Minibinder variants against a Burkholderiales DUF3717 domain-containing protein

The surface that the binder covers on this DUF3717 domain-containing protein from Burkholderiales is mostly helical. Small alanines lie among larger nonpolar and aromatic side chains, with polar and charged residues on the neighboring helix and loops. The binder is a helical protein of 90 residues. Every structure and binding outcome described here is predicted, not measured.

Target sequence: MDITLPELEQAINYWRSLRPSSGEERALSPEVNALATVYALMIFNKARSLPLSDLDQNARQLLEQWRTGTK

Starting binder: KRVKMKKLIKILEKIKKNGPKEKDVAEFLIVFGAEVAELGLSDGDVYALLSGEDEPDPNTTMRDVLSKIVELIDEGKVDKVIEVVKILFN

Here is the predicted structure of the unmutated complex.
Amino acid sequence: MDITLPELEQAINYWRSLRPSSGEERALSPEVNALATVYALMIFNKARSLPLSDLDQNARQLLEQWRTGTK
Amino acid sequence: KRVKMKKLIKILEKIKKNGPKEKDVAEFLIVFGAEVAELGLSDGDVYALLSGEDEPDPNTTMRDVLSKIVELIDEGKVDKVIEVVKILFN
């Protein structure tokens, strides 16, 4: 099972809508920050996809919840 | 806004000094992406600054912006990215 950049973008947007940035500094939610970190690493490494097995459990759970929540 | 600019430039200076380490570049991309989203500019406007293009393309995405930043850093053009950060956040 892989995650692609477009799918990750959709997942980030999903979590941004559920957990908007907050506070005067408008800090990213932990959920958005976790997925944004995966996204940044994929961009740096020029990866178009990444196996879910390479992700930590937290990132995998966030992606699974996104897939379930959008159905 | 000036505090956010200083943070971004600090990361870029580390990249200049140490080379483009995965941790430092990823940190820059996360912070930059979050801060640019608050400016209300289109991704095309930001990309045009990075690329030197005259006309923003309305189909440009944040993926394109971040990828261009990595391209510039890989080419050793970190000073160009610093210049754009100063334009966006000053």

At the start, the binder's second helix lies against the target from Ala36 to Asn45 and reaches the loop carrying target Arg26 and Leu28. Its fourth helix meets target residues including Leu5, Glu9, Tyr39 and Lys46. Each step makes one replacement in the current lead, the best design so far, and is judged against it.

Serine in place of Lys1 is favored by the calculation and is carried forward. Neither residue holds a steady contact with the target from the tip of the binder chain at this stage, so the contacts do not explain the gain.

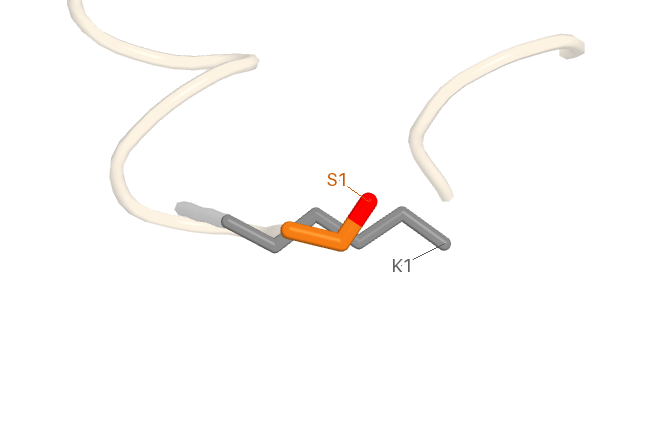
Serine (orange) in place of binder Lys1 (gray), with no target residue (blue in the close-ups) near enough to be drawn. Only one of the repeated predictions is pictured each time, with dashes for its possible hydrogen bonds; the discussion ignores those that don't recur across predictions.

Tyrosine in place of Ala37 is predicted to strengthen binding and joins the current lead. The alanine, on the second helix, has no lasting contact, whereas the tyrosine rests against target Arg16. Nearby, binder Glu35 gains a salt bridge to target Arg26, and binder Glu38 a hydrogen bond to target Ser21. Aromatic rings pair well with arginine, which may explain the benefit along with the new polar links.

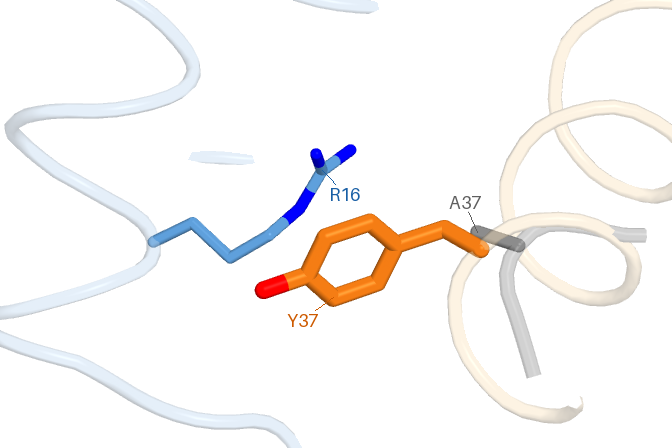
Tyrosine in place of binder Ala37, with target Arg16.

Arginine in place of Leu29 is predicted to weaken binding sharply. The leucine, midway along the second helix, sits against target Ala40 and Ile43. With arginine, the binder can no longer be placed reliably on the target, probably because a charge is costly to bury on this nonpolar patch.

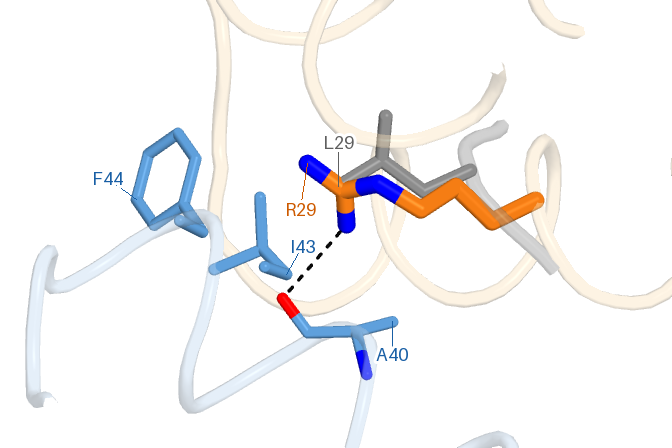
Arginine in place of binder Leu29, with target Ala40, Ile43 and Phe44.

Tryptophan in place of Leu29 is strongly disfavored by the calculation, so leucine stays. The ring touches target Ala40 but gives up Ile43. Binder Ile30 loses target Ala40, the salt bridge from binder Glu35 disappears, and binder Pro20, Met62 and Leu66 find new contacts. The rearrangement suggests that a nonpolar side chain must also be the right size here.

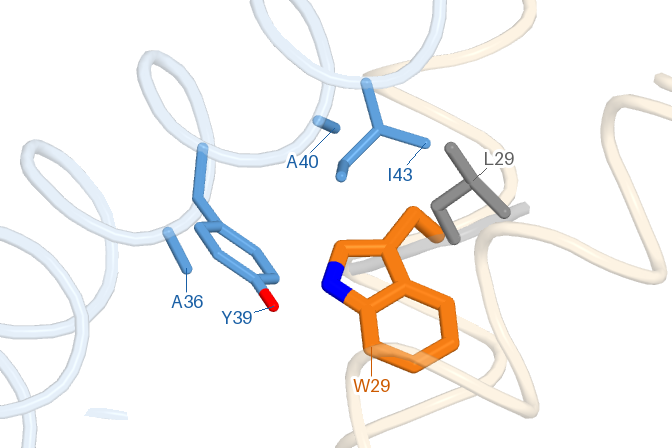
Tryptophan in place of binder Leu29, with target Ala36, Tyr39, Ala40 and Ile43.

Glutamate in place of Lys17 leaves predicted binding about the same and is not kept. This first-helix position has no regular partner on the target with either charge.

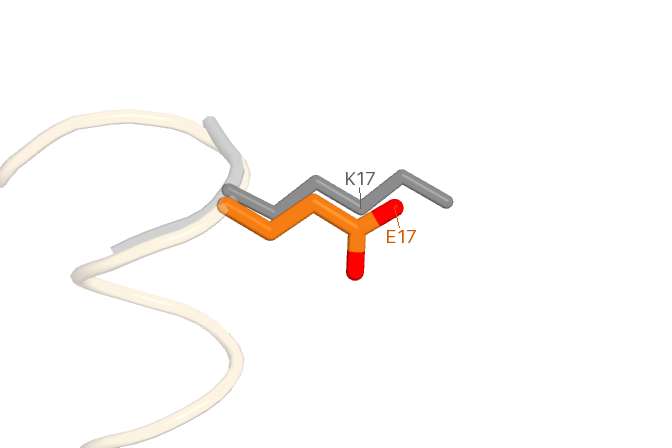
Glutamate in place of binder Lys17, with no target residue close enough to show.

Alanine in place of Arg63 is predicted to boost binding and enters the current lead. The arginine, on the fourth helix, forms a salt bridge with target Glu9 in the starting design, but by now only leans on target Leu5. With alanine, the backbone at this position hydrogen-bonds to target Tyr39. Binder Lys4 also reaches target Arg26, and binder Tyr37 adds target Asn13. The smaller residue may let the binder settle closer, apparently outweighing two costs: binder Glu22 loses its hydrogen bond to target Asn45, and binder Asp43 approaches the like charge of target Glu9.

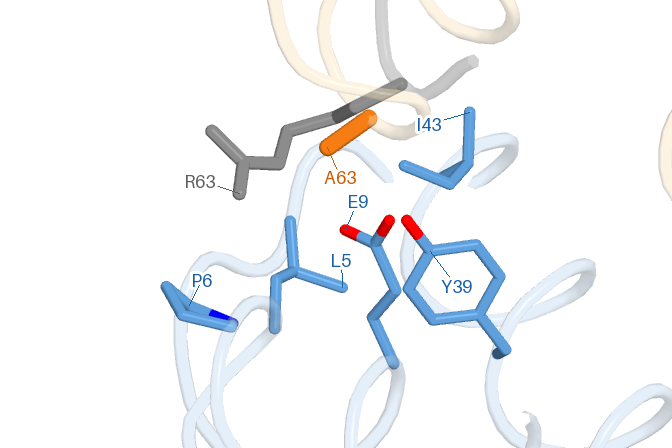
Alanine in place of binder Arg63, with target Leu5, Pro6, Glu9, Tyr39 and Ile43.

Serine in place of Gly33 makes little difference to predicted binding, and glycine remains. Both residues only graze target Arg16 from the second helix, so there seems to be room for a small side chain but little for it to do.

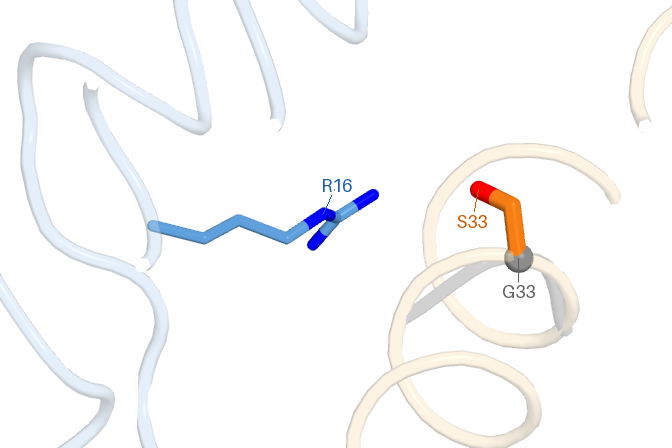
Serine in place of binder Gly33, with target Arg16.

With valine in place of Glu22, the design is predicted to bind far worse and is set aside. Although charged, this second-helix glutamate lies against target Leu41 and Phe44. Valine keeps only Phe44, and binder Lys4 loses target Arg26. The short, branched side chain probably cannot span both nonpolar residues, and it is also less suited to a helix.

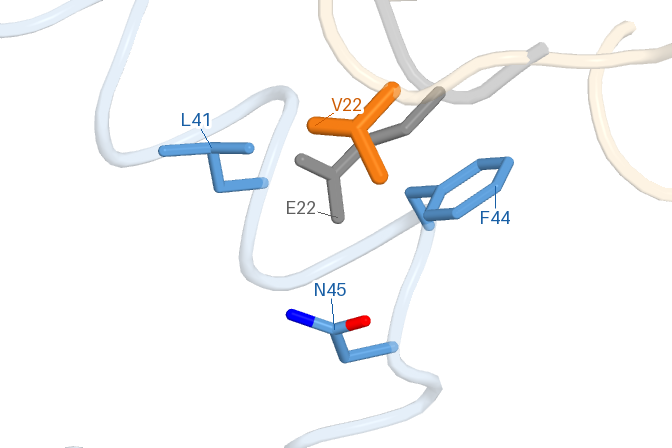
Valine in place of binder Glu22, with target Leu41, Phe44 and Asn45.

Glutamine in place of Glu22 is roughly neutral in the calculation, so the current lead keeps glutamate. Glutamine has nearly the same shape and preserves the contacts with target Leu41 and Phe44. Taken with the valine result, this suggests that reach and shape matter more here than charge.

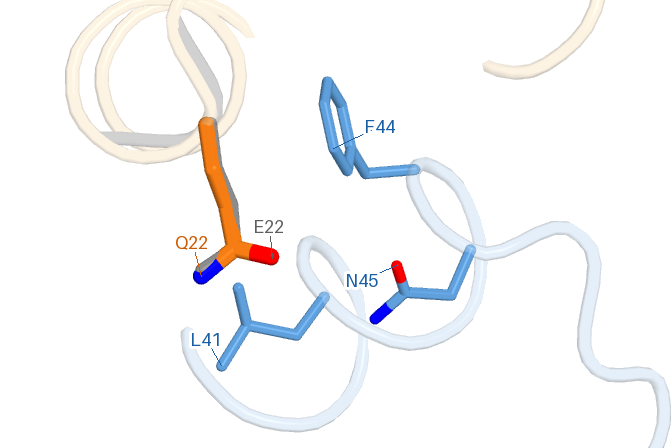
Glutamine in place of binder Glu22, with target Leu41, Phe44 and Asn45.

Valine in place of Ile30 leaves predicted binding essentially unchanged and is not adopted. The isoleucine, on the second helix, covers target Ala36, Thr37 and Ala40, while valine retains only Ala36. Binder Ala26 comes against target Leu41, which may offset the loss.

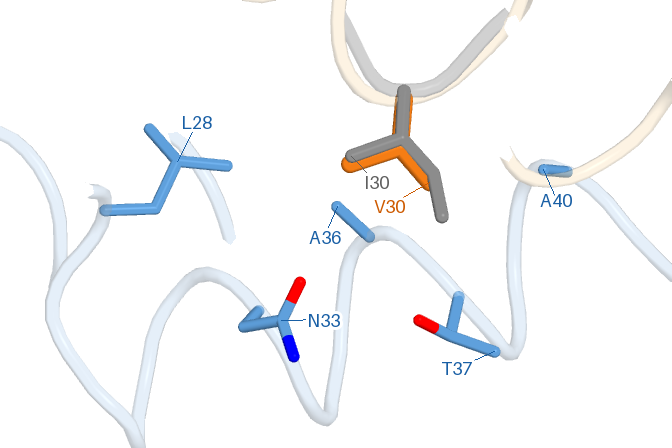
Valine in place of binder Ile30, with target Leu28, Asn33, Ala36, Thr37 and Ala40.

Methionine in place of Tyr37 is predicted to diminish binding, and tyrosine stays. Methionine still meets target Arg16 but misses Asn13. Binder Glu38 trades its hydrogen bond to target Ser21 for a salt bridge to target Arg16, and binder Glu35 loses its bridge to target Arg26. A flexible chain seems to support this polar region less well than the tyrosine ring.

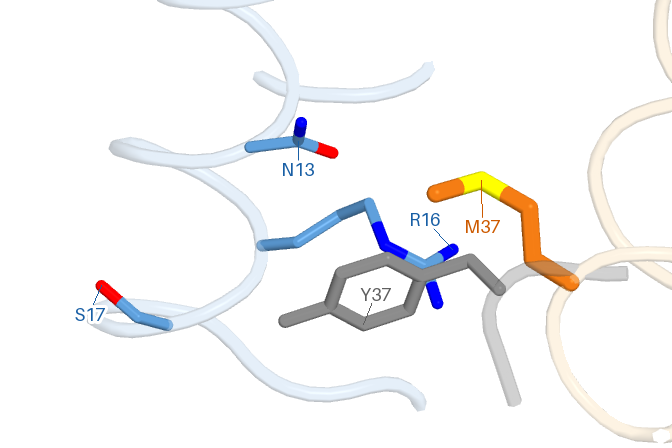
Methionine in place of binder Tyr37, with target Asn13, Arg16 and Ser17.

Glutamate in place of Lys86 has no clear effect on predicted binding and is left out. Neither side chain engages the target steadily from this site on the fifth helix.

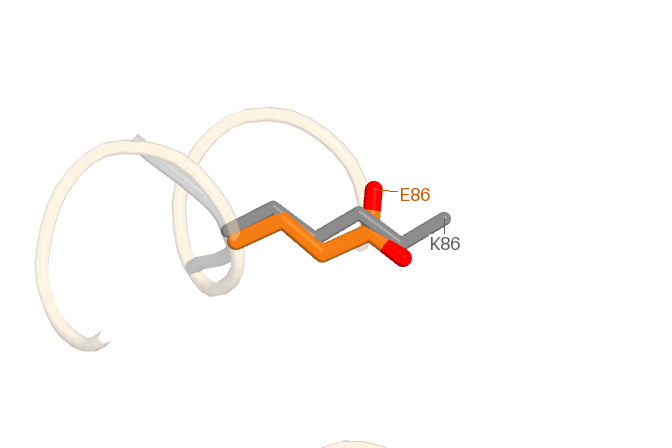
Glutamate in place of binder Lys86, with no target residue close enough to show.

With alanine in place of Pro20, the design is predicted to bind about as well, and proline is retained. Either residue just brushes target Phe44 from the loop before the second helix, so proline's rigidity appears dispensable.

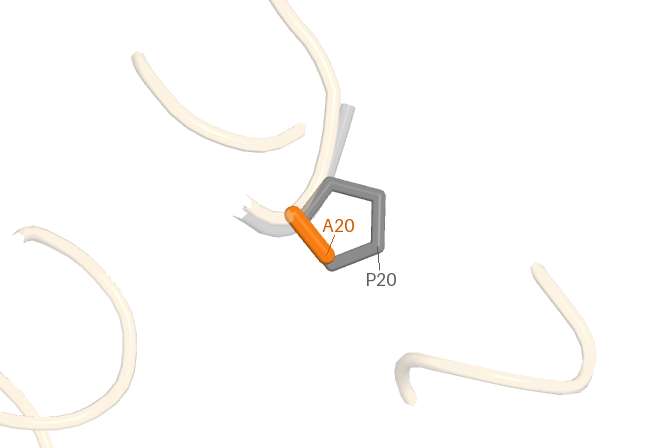
Alanine in place of binder Pro20, with no target residue near enough to be drawn.

Tryptophan in place of Pro20 is predicted to weaken binding greatly and is dropped. It makes real contact with target Phe44, which proline only skims, so the contacts alone do not account for the loss. The bulky ring may strain the loop or crowd the binder residues already gathered around that phenylalanine.

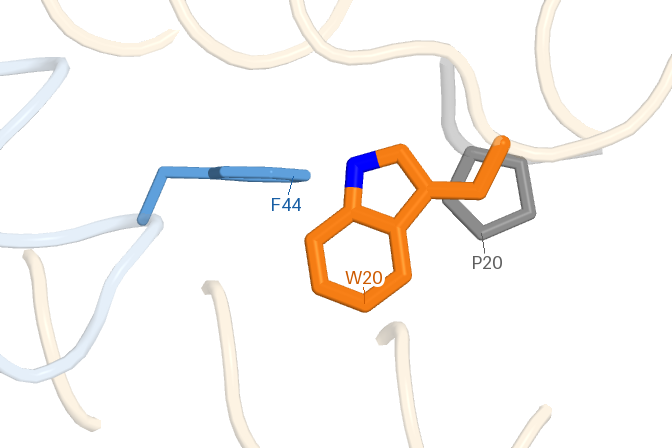
Tryptophan in place of binder Pro20, with target Phe44.

Glutamate in place of Tyr37 is heavily disfavored by the calculation and is not kept. It touches target Arg16 without forming a salt bridge and loses target Asn13. Target Arg26 gains a bridge from binder Glu38 but loses binder Lys4. An opposite charge near the arginine is apparently a poor substitute for the ring's broad surface.

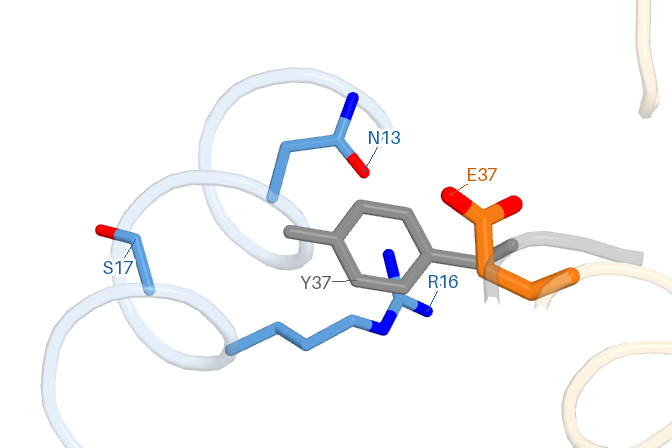
Glutamate in place of binder Tyr37, with target Asn13, Arg16 and Ser17.

Serine in place of Gly52 is neither favored nor disfavored by the calculation, and the current lead stands. This binder loop position makes no consistent target contact before or after.

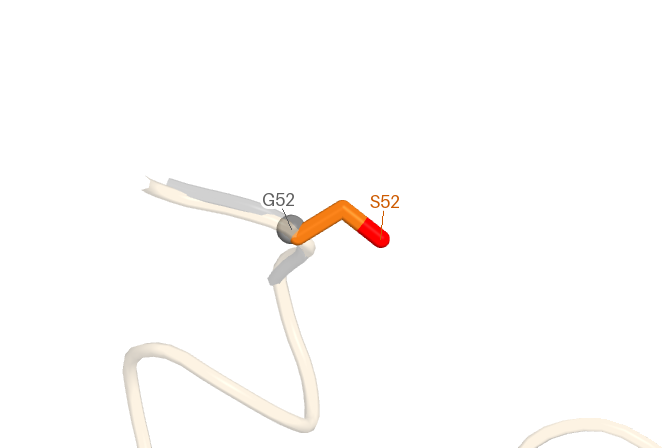
Serine in place of binder Gly52, with no target residue close enough to show.

With tryptophan in place of Tyr37, the design is predicted to bind worse, so tyrosine is retained. The larger ring keeps target Arg16 but meets Ile12 instead of Asn13. Binder Lys4 loses target Arg26, and binder Glu38 its hydrogen bond to target Ser21. Aromatic character alone seems insufficient, since tryptophan, like methionine and glutamate, misses the asparagine.

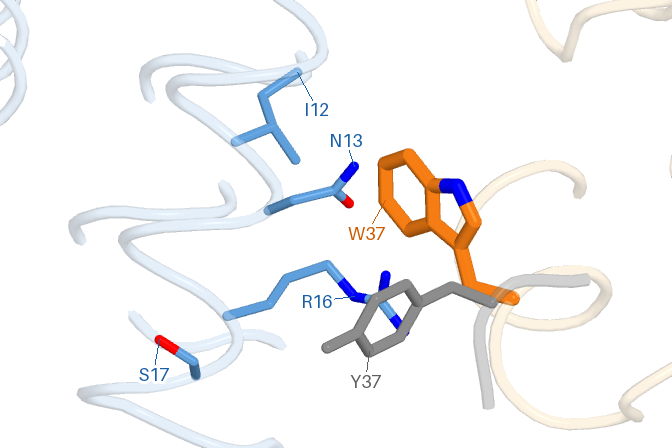
Tryptophan in place of binder Tyr37, with target Ile12, Asn13, Arg16 and Ser17.

Leucine in place of Ile30 is predicted to diminish binding and is not adopted. It keeps target Ala36 and Thr37 but exchanges Ala40 for Leu28. Binder Ala26 gains target Leu41, and binder Asp43 moves clear of target Glu9. Valine also loses Ala40 without penalty, so that contact cannot be the whole reason. The site may prefer branching next to the backbone, which isoleucine and valine share.

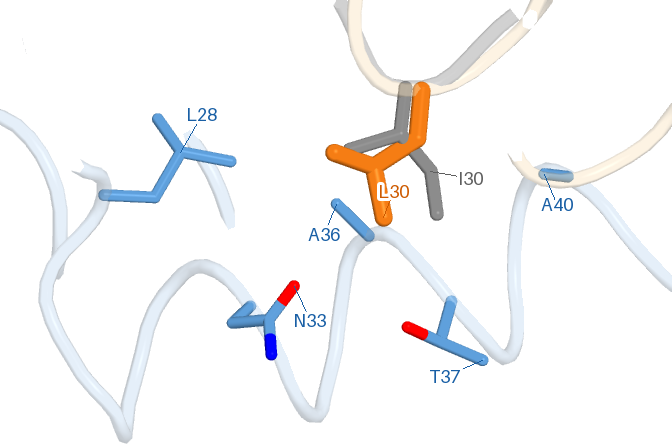
Leucine in place of binder Ile30, with target Leu28, Asn33, Ala36, Thr37 and Ala40.

The best design of the series carries serine in place of Lys1, tyrosine in place of Ala37 and alanine in place of Arg63. It is predicted to bind far better than the start, and its interface is modelled with confidence. In this model, binder Ser1 hydrogen-bonds to target Arg26, and binder Lys4 to the backbone of target Glu25.

Final binder: SRVKMKKLIKILEKIKKNGPKEKDVAEFLIVFGAEVYELGLSDGDVYALLSGEDEPDPNTTMADVLSKIVELIDEGKVDKVIEVVKILFN

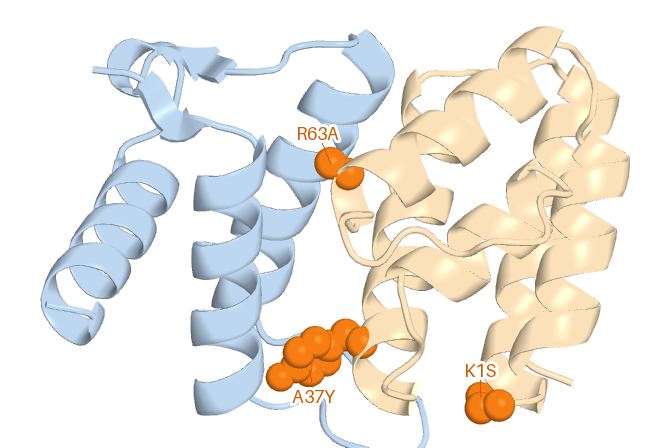
The whole final complex, with the target in pale blue, the binder in pale orange and the side chains that differ from the start as orange spheres.

The predictions favor a binder that fits closely over the target's largely nonpolar stretch from Ala36 to Phe44. On the binder, that means leucine at 29, isoleucine or valine at 30, and a side chain with the reach of glutamate or glutamine at 22. Binder Val25 and Leu66 add packing and Asp74 pairs with target Lys46, though none of these is varied here. Around this core, the calculation prefers tyrosine at 37, against target Asn13 and Arg16, and alanine over arginine at 63, beside target Tyr39. It argues against arginine or tryptophan at 29, tryptophan at 20, valine at 22, leucine at 30, and giving up the tyrosine at 37 for methionine, tryptophan or especially glutamate.